An acidic surface with hydrophobic patches poses a double problem: a binder must cover the greasy side chains without leaving nearby carboxylates stripped of water and unpaired. Our target, a bacterial protein containing a HicB-like antitoxin domain, offers such a site, built from helix, strand and loops. The binder is an antibody Fv. Every structure and binding effect described here is computed, not measured.

Target sequence: MSLQDYTTVIRPDDNGTYVAYIPAITGCHAWGQTPDEARAELINVFAMIQEEYAEKGLPMPHDVELVIANAS

Starting binder: VH: EVQLVESGGGLVQPGGSLRLSCAASGFTFSGYGMHWVRQAPGKGLEWVAEFNGDDGNTYYADSVKGRFTISADTSKNTAYLQMNSLRAEDTAVYYCARVLMRSSDYYPNRSMGYWGQGTLVTVSS VL: DIQMTQSPSSLSASVGDRVTITCRASQSVRRLLAWYQQKPGKAPKLLIYSADTLQSGVPSRFSGSRSGTDFTLTISSLQPEDFATYYCQQGYSDTVTFGQGTKVEIK

Numbering runs sequentially along each chain rather than by an antibody scheme. Binder residues are marked VH or VL, and unmarked residues belong to the target. Initially, CDR-H3 lies across G27, H29, W31, E41, V45 and I49, while VL meets the helical residues A47, M48, E51, E52 and E55. Each variant is compared with the template, the best design so far.

## Variant 1: VH Y106F/Y107N

The predicted verdict on VH Y106F/Y107N is that it destabilizes binding. In the template, these CDR-H3 tyrosines cover nonpolar surface, VH Y106 against G27 and I49 and VH Y107 against V45. The variant cannot be placed reliably on the target. Losing a whole ring seems more disruptive than losing a hydroxyl, but this pair cannot separate the two.

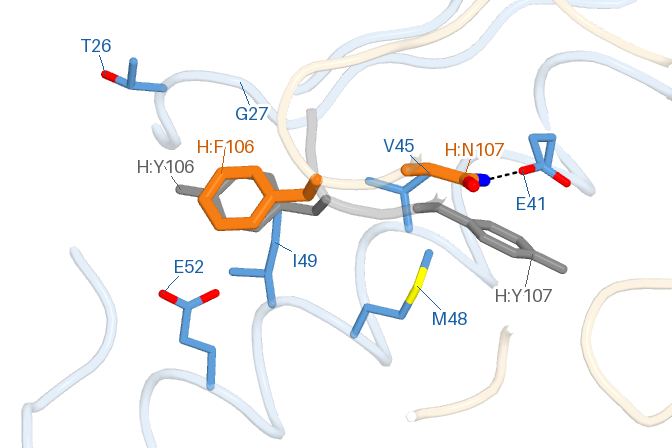
VH Y106F/Y107N near G27, V45 and I49, with old side chains gray, new ones orange and target residues blue. Dashes in these pictures mark polar contacts in a single prediction; a bond that most other predictions lack is treated as absent in the text.

## Variant 2: VH D105P

The predicted effect of VH D105P on binding is positive. The aspartate rests against G27; proline keeps that contact and adds H29. It plausibly helps by stiffening the loop and removing a negative charge near an acidic protein. This variant becomes the template.

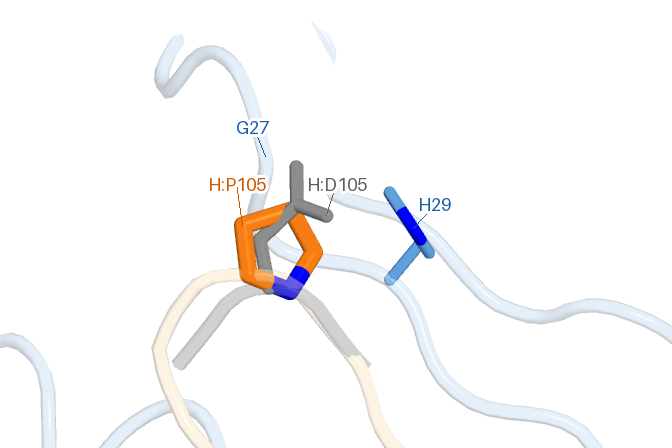
VH D105P beside target G27 and H29.

## Variant 3: VH M101P

Should VH M101P be made, recognition of the target is expected to deteriorate. The methionine lies against E41, and with proline no dependable pose emerges. Proline shortens the side chain and restricts the backbone, either of which may be costly at this point in CDR-H3.

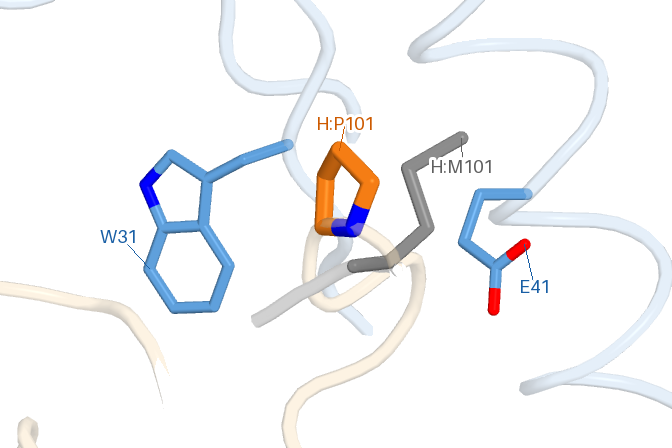
VH M101P, laid onto the template's pose, near target W31 and E41.

## Variant 4: VH P105E/N109P

VH P105E/N109P lowers predicted affinity. VH P105 sits against G27 and H29, while VH N109 only grazes E41; the variant's placement is uncertain. Restoring an acid at VH 105 may undo the earlier gain, although the new proline could also distort the loop.

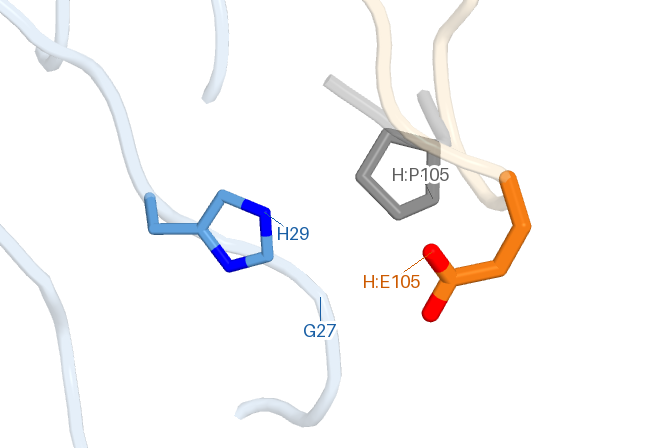
VH P105E beside target G27 and H29.

## Variant 5: VH N52D/N109D

With VH N52D/N109D, the binder is predicted to hold the target about as before. VH 52, in CDR-H2, has no persistent contact in either form. VH 109 loses its marginal touch on E41, and VL S50 gains contact with N44. Acids seem tolerable at these peripheral positions, but the template stays.

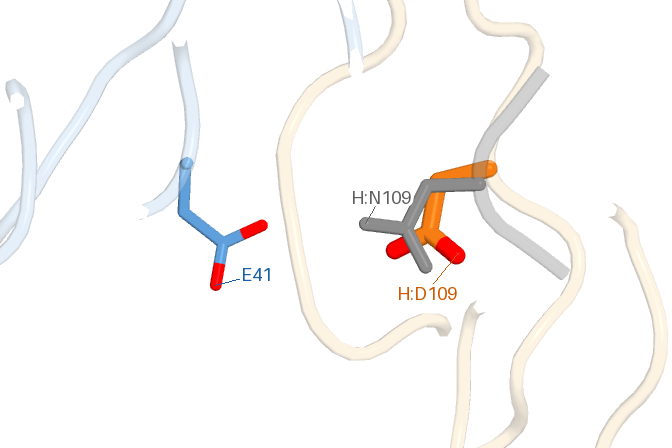
VH N109D near target E41.

## Variant 6: VL Y49P

Introducing VL Y49P leaves the modelled affinity about level. This framework tyrosine only brushes E41 and N44, and proline makes no lasting contact. Meanwhile VH M101 shifts from E41 to W31, and hydrogen bonds appear from the VH T28 backbone to N15 and from VH S104 to the H29 backbone. The rearrangement brings no net gain and is not kept.

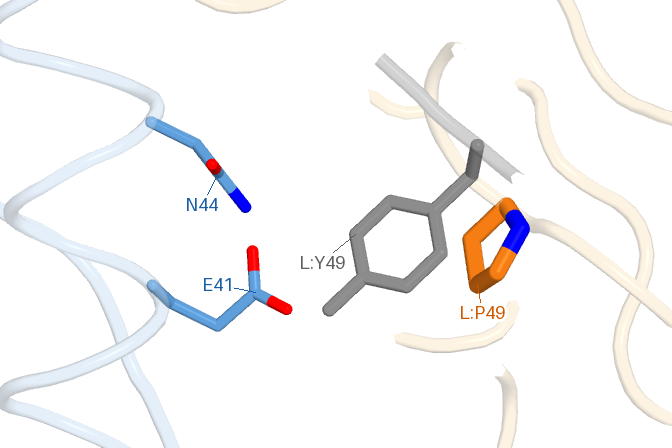
VL Y49P near target E41 and N44.

## Variant 7: VH Y107I

VH Y107I is computed to be destabilizing for binding. In the current template the tyrosine spreads over N44, V45 and M48, whereas the isoleucine variant finds no convincing pose. Hydrophobicity alone appears insufficient: a short, branched side chain probably cannot span the helix as the ring does.

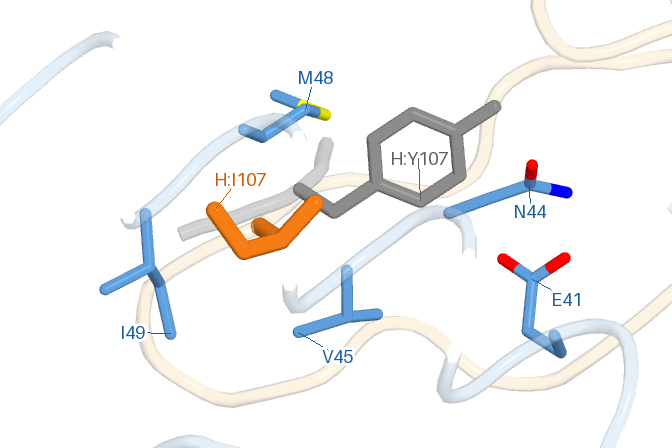
VH Y107I facing target N44, V45 and M48.

## Variant 8: VH S104T with VL Y49L

The modelled effect of VH S104T with VL Y49L is negative. Threonine keeps the serine's contact with H29 and adds W31, while leucine gives up the tyrosine's faint contacts. Elsewhere, VH P105 leaves G27 and VL R30 loses its salt bridge to E52. The extra methyl may nudge the loop out of register, though either substitution could be responsible.

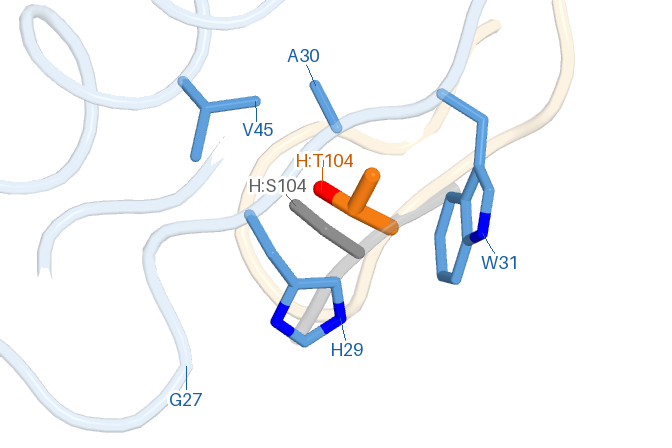
VH S104T near target G27, H29 and W31.

## Variant 9: VH S103M

Should VH S103M be made, predicted recognition continues essentially unaltered. Serine and methionine both merely skim W31. VH Y107 gains contact with I49 and a hydrogen bond to E52, but VH S104 and VH P105 lose their hold on H29, and the proline also leaves G27. These changes may offset each other, and the serine stays.

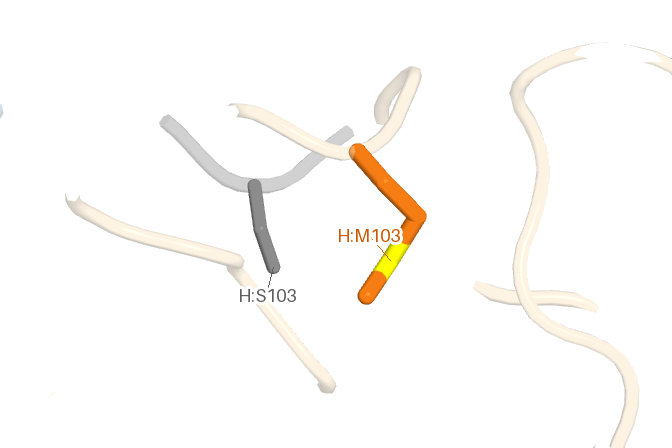
VH S103M, with no target residue close enough to be drawn.

## Variant 10: VL R30K

VL R30K raises predicted affinity. Like arginine, lysine in this CDR-L1 position lies along M48 and E51 and forms salt bridges with E52 and E55, so its own contacts do not explain the gain. Small shifts nearby may contribute: VH S104 hydrogen-bonds to the H29 backbone and VL S50 meets N44, although VH Y106 loses E52. This is the new template.

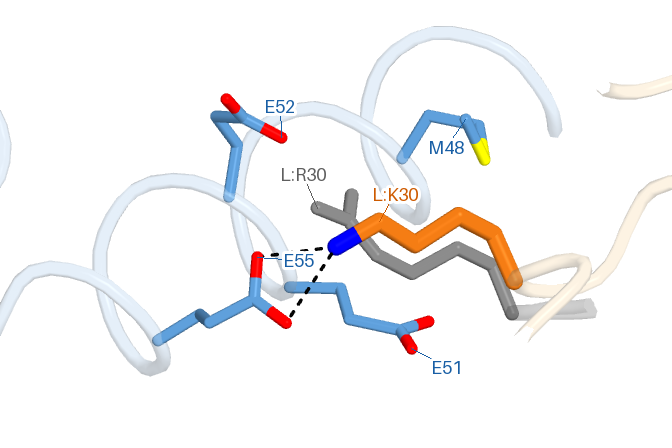
VL R30K among target M48, E51, E52 and E55.

## Variant 11: VH Y107A with VL K30Q

Once VH Y107A and VL K30Q are combined, the binder is expected to bind far more loosely. Alanine removes the ring covering N44, V45 and M48, and glutamine removes the charge paired with E52 and E55. No reliable complex is obtained, and we cannot divide the loss between the two.

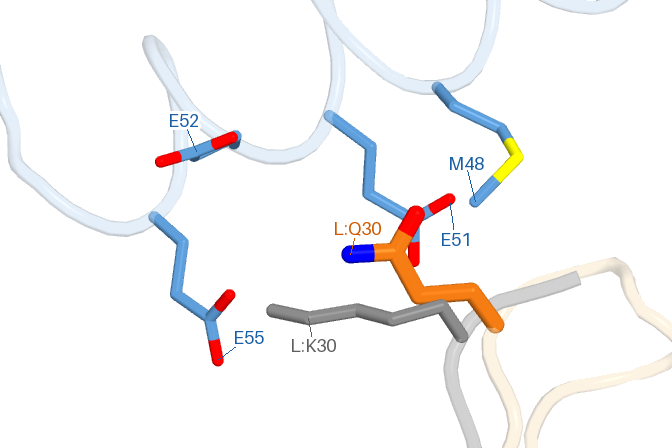
VL K30Q near target M48, E51, E52 and E55.

## Variant 12: VH R102L with VL T53Y

Introducing VH R102L with VL T53Y sharply lowers the computed affinity. In the template, the arginine lies on W31 and forms a salt bridge with D13, while the CDR-L2 threonine hydrogen-bonds to N44. Leucine cannot pair with a carboxylate, and tyrosine may be too bulky for the threonine's place. Either could explain why the variant has no well-defined pose.

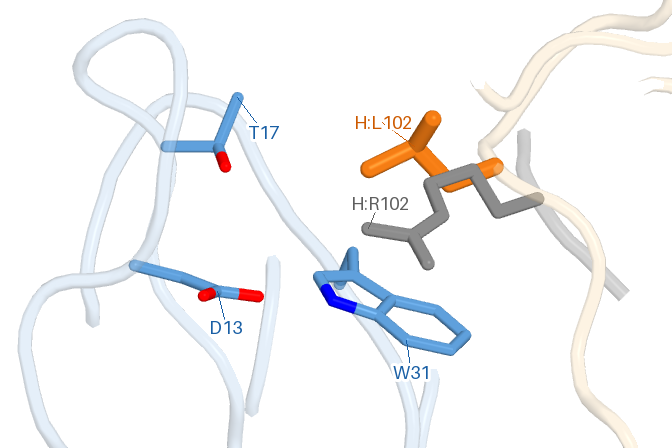
VH R102L, laid onto the template's pose, near target D13, T17 and W31.

## Variant 13: VH L100S with VL R31L

The predicted verdict on VH L100S with VL R31L is stabilizing. VH 100 makes no sustained target contact before or after. At VL 31, leucine takes over the arginine's contacts with A47 and M48, nonpolar partners that should suit an uncharged side chain. VH Y106 also regains E52, and VL S50 hydrogen-bonds to N44. The serine could act indirectly, so credit remains with the pair, and both enter the template.

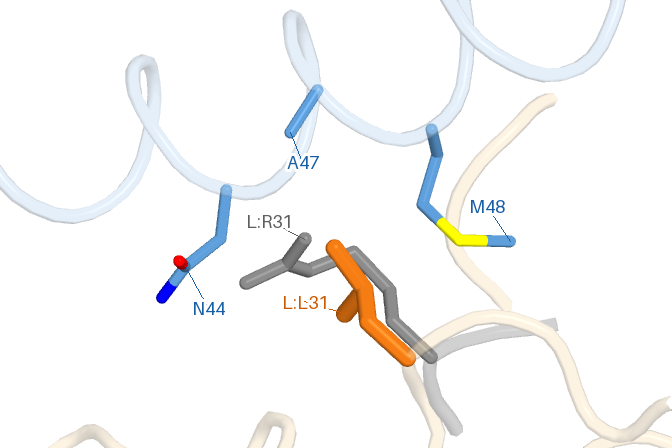
VL R31L beside target N44, A47 and M48.

## Variant 14: VH R102Y/S103I

The expected effect of VH R102Y/S103I is strongly negative. Tyrosine could in principle stack on W31, but it cannot replace the arginine's salt bridge to D13. Isoleucine adds bulk where serine scarcely reaches W31. The pose becomes unreliable, as in the other variant lacking VH R102, though both carry a second substitution.

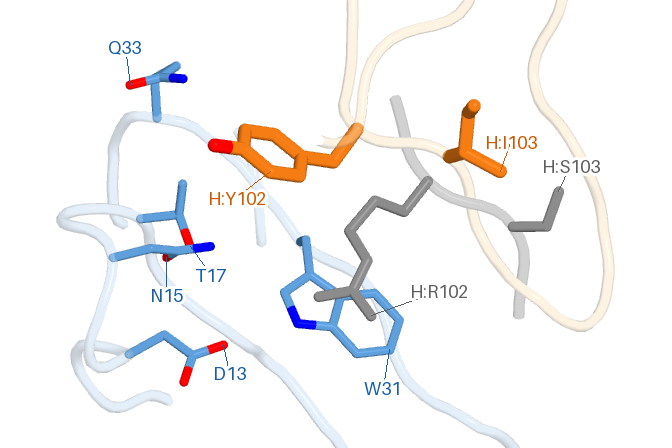
VH R102Y/S103I near target D13, N15, T17, W31 and Q33.

## Variant 15: VH S103Y

Should VH S103Y be made, recognition is predicted to deteriorate severely. Tyrosine touches W31 as faintly as serine does, yet VH M101 loses W31 and G32, and VH S104 loses its packing on H29. Flexible methionine is tolerated here in an earlier template, so the rigid ring may be disturbing how the loop sits on the strand.

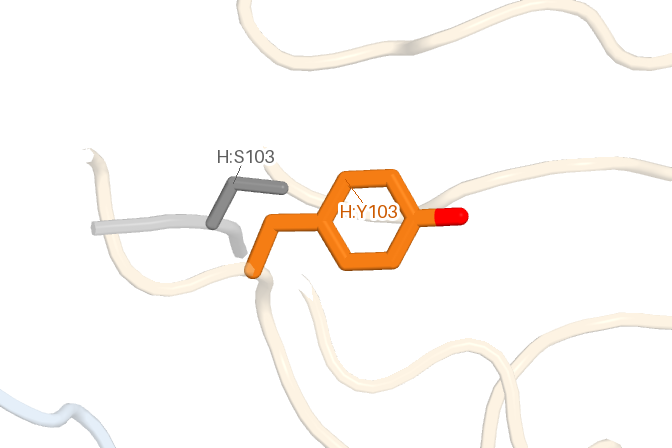
VH S103Y, with no target residue close enough to be drawn.

## Variant 16: VH Y32G/Y106F

VH Y32G/Y106F keeps predicted affinity roughly unchanged. Phenylalanine preserves the contacts of VH 106 with G27, I49 and E52, suggesting that the hydroxyl is dispensable. In CDR-H1, glycine drops the tyrosine's slight contacts with T17 and Q33. VH T28 gains a hydrogen bond to Q33, while VH R102 loses its bridge to D13, so that bridge alone may not explain the arginine's role. The template stands.

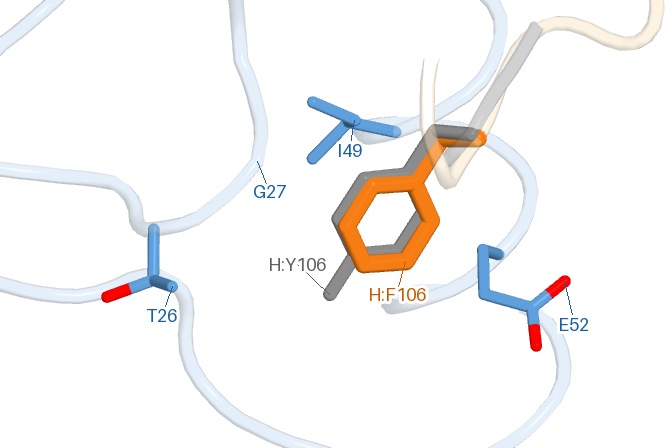
VH Y106F near target T26, G27, I49 and E52.

## Variant 17: VH Y107N with VL Y49S

With VH Y107N and VL Y49S, the modelled binder holds the target more loosely. Asparagine hydrogen-bonds to E41 and touches M48 but abandons the ring's contacts with N44 and V45. VL Y49, which in this template both packs against E41 and hydrogen-bonds to it, gives way to a serine with no stable contact. VL L31 moves from A47 to N44, and VL S50 loses its hydrogen bond to N44. The new polar contact apparently cannot repay these losses.

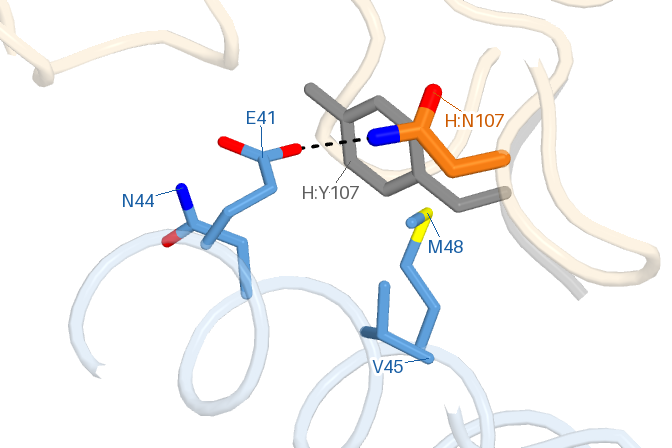
VH Y107N near target E41, N44, V45 and M48.

## Variant 18: VH N52D

Introducing VH N52D alone maintains the predicted affinity. Neither asparagine nor aspartate engages the target consistently, so the added charge probably stays in solvent. The substitution is not adopted.

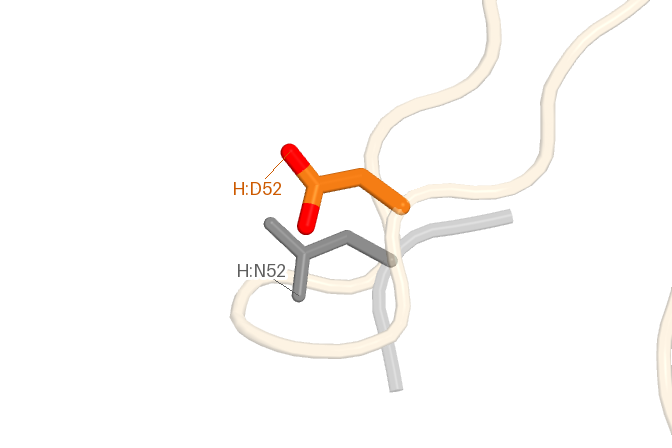
VH N52D, with no target residue close enough to be drawn.

## What the target asks of a binder

The best design is variant 13, carrying VH L100S/D105P and VL R30K/R31L. It is predicted to bind far better than the starting Fv, with moderate confidence in the modelled interface.

Final binder: VH: EVQLVESGGGLVQPGGSLRLSCAASGFTFSGYGMHWVRQAPGKGLEWVAEFNGDDGNTYYADSVKGRFTISADTSKNTAYLQMNSLRAEDTAVYYCARVSMRSSPYYPNRSMGYWGQGTLVTVSS VL: DIQMTQSPSSLSASVGDRVTITCRASQSVKLLLAWYQQKPGKAPKLLIYSADTLQSGVPSRFSGSRSGTDFTLTISSLQPEDFATYYCQQGYSDTVTFGQGTKVEIK

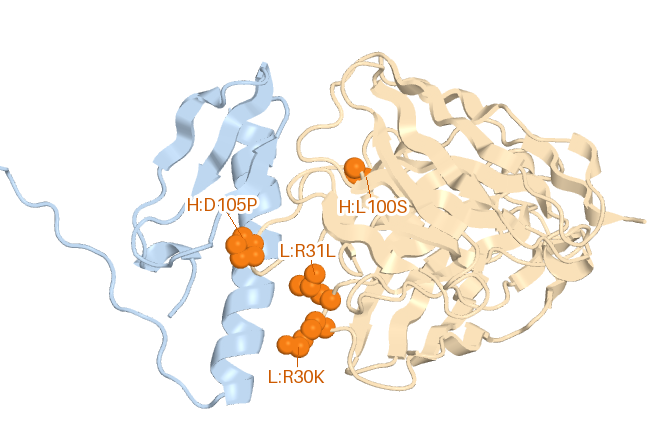
The whole final complex, with the target pale blue, the binder pale orange and side chains that differ from the start as orange spheres.

Along the strands and adjoining loop, the predictions favor a CDR-H3 with methionine at VH 101 against W31 and G32, and arginine at VH 102 reaching W31 and D13. Serine at VH 104 bonds to the H29 backbone, proline at VH 105 fits against G27 and H29, and an aromatic ring at VH 106 covers G27 and I49.

On the helix, they favor tyrosine at VH 107 over N44 and V45, leucines at VL 31 and VL 32 around M48, and positive charge toward the glutamates, with VL K30 pairing with E55 and VL R66 with E51 in the final model. VL Y49, VL S50 and VL T53 supply hydrogen bonds to E41 and N44.

The predictions argue against replacing the VH 107 ring with a smaller side chain, or placing an acid at VH 105, proline at VH 101 or tyrosine at VH 103. On the evidence of paired substitutions only, they also discourage removing the basic side chains at VH 102 and VL 30.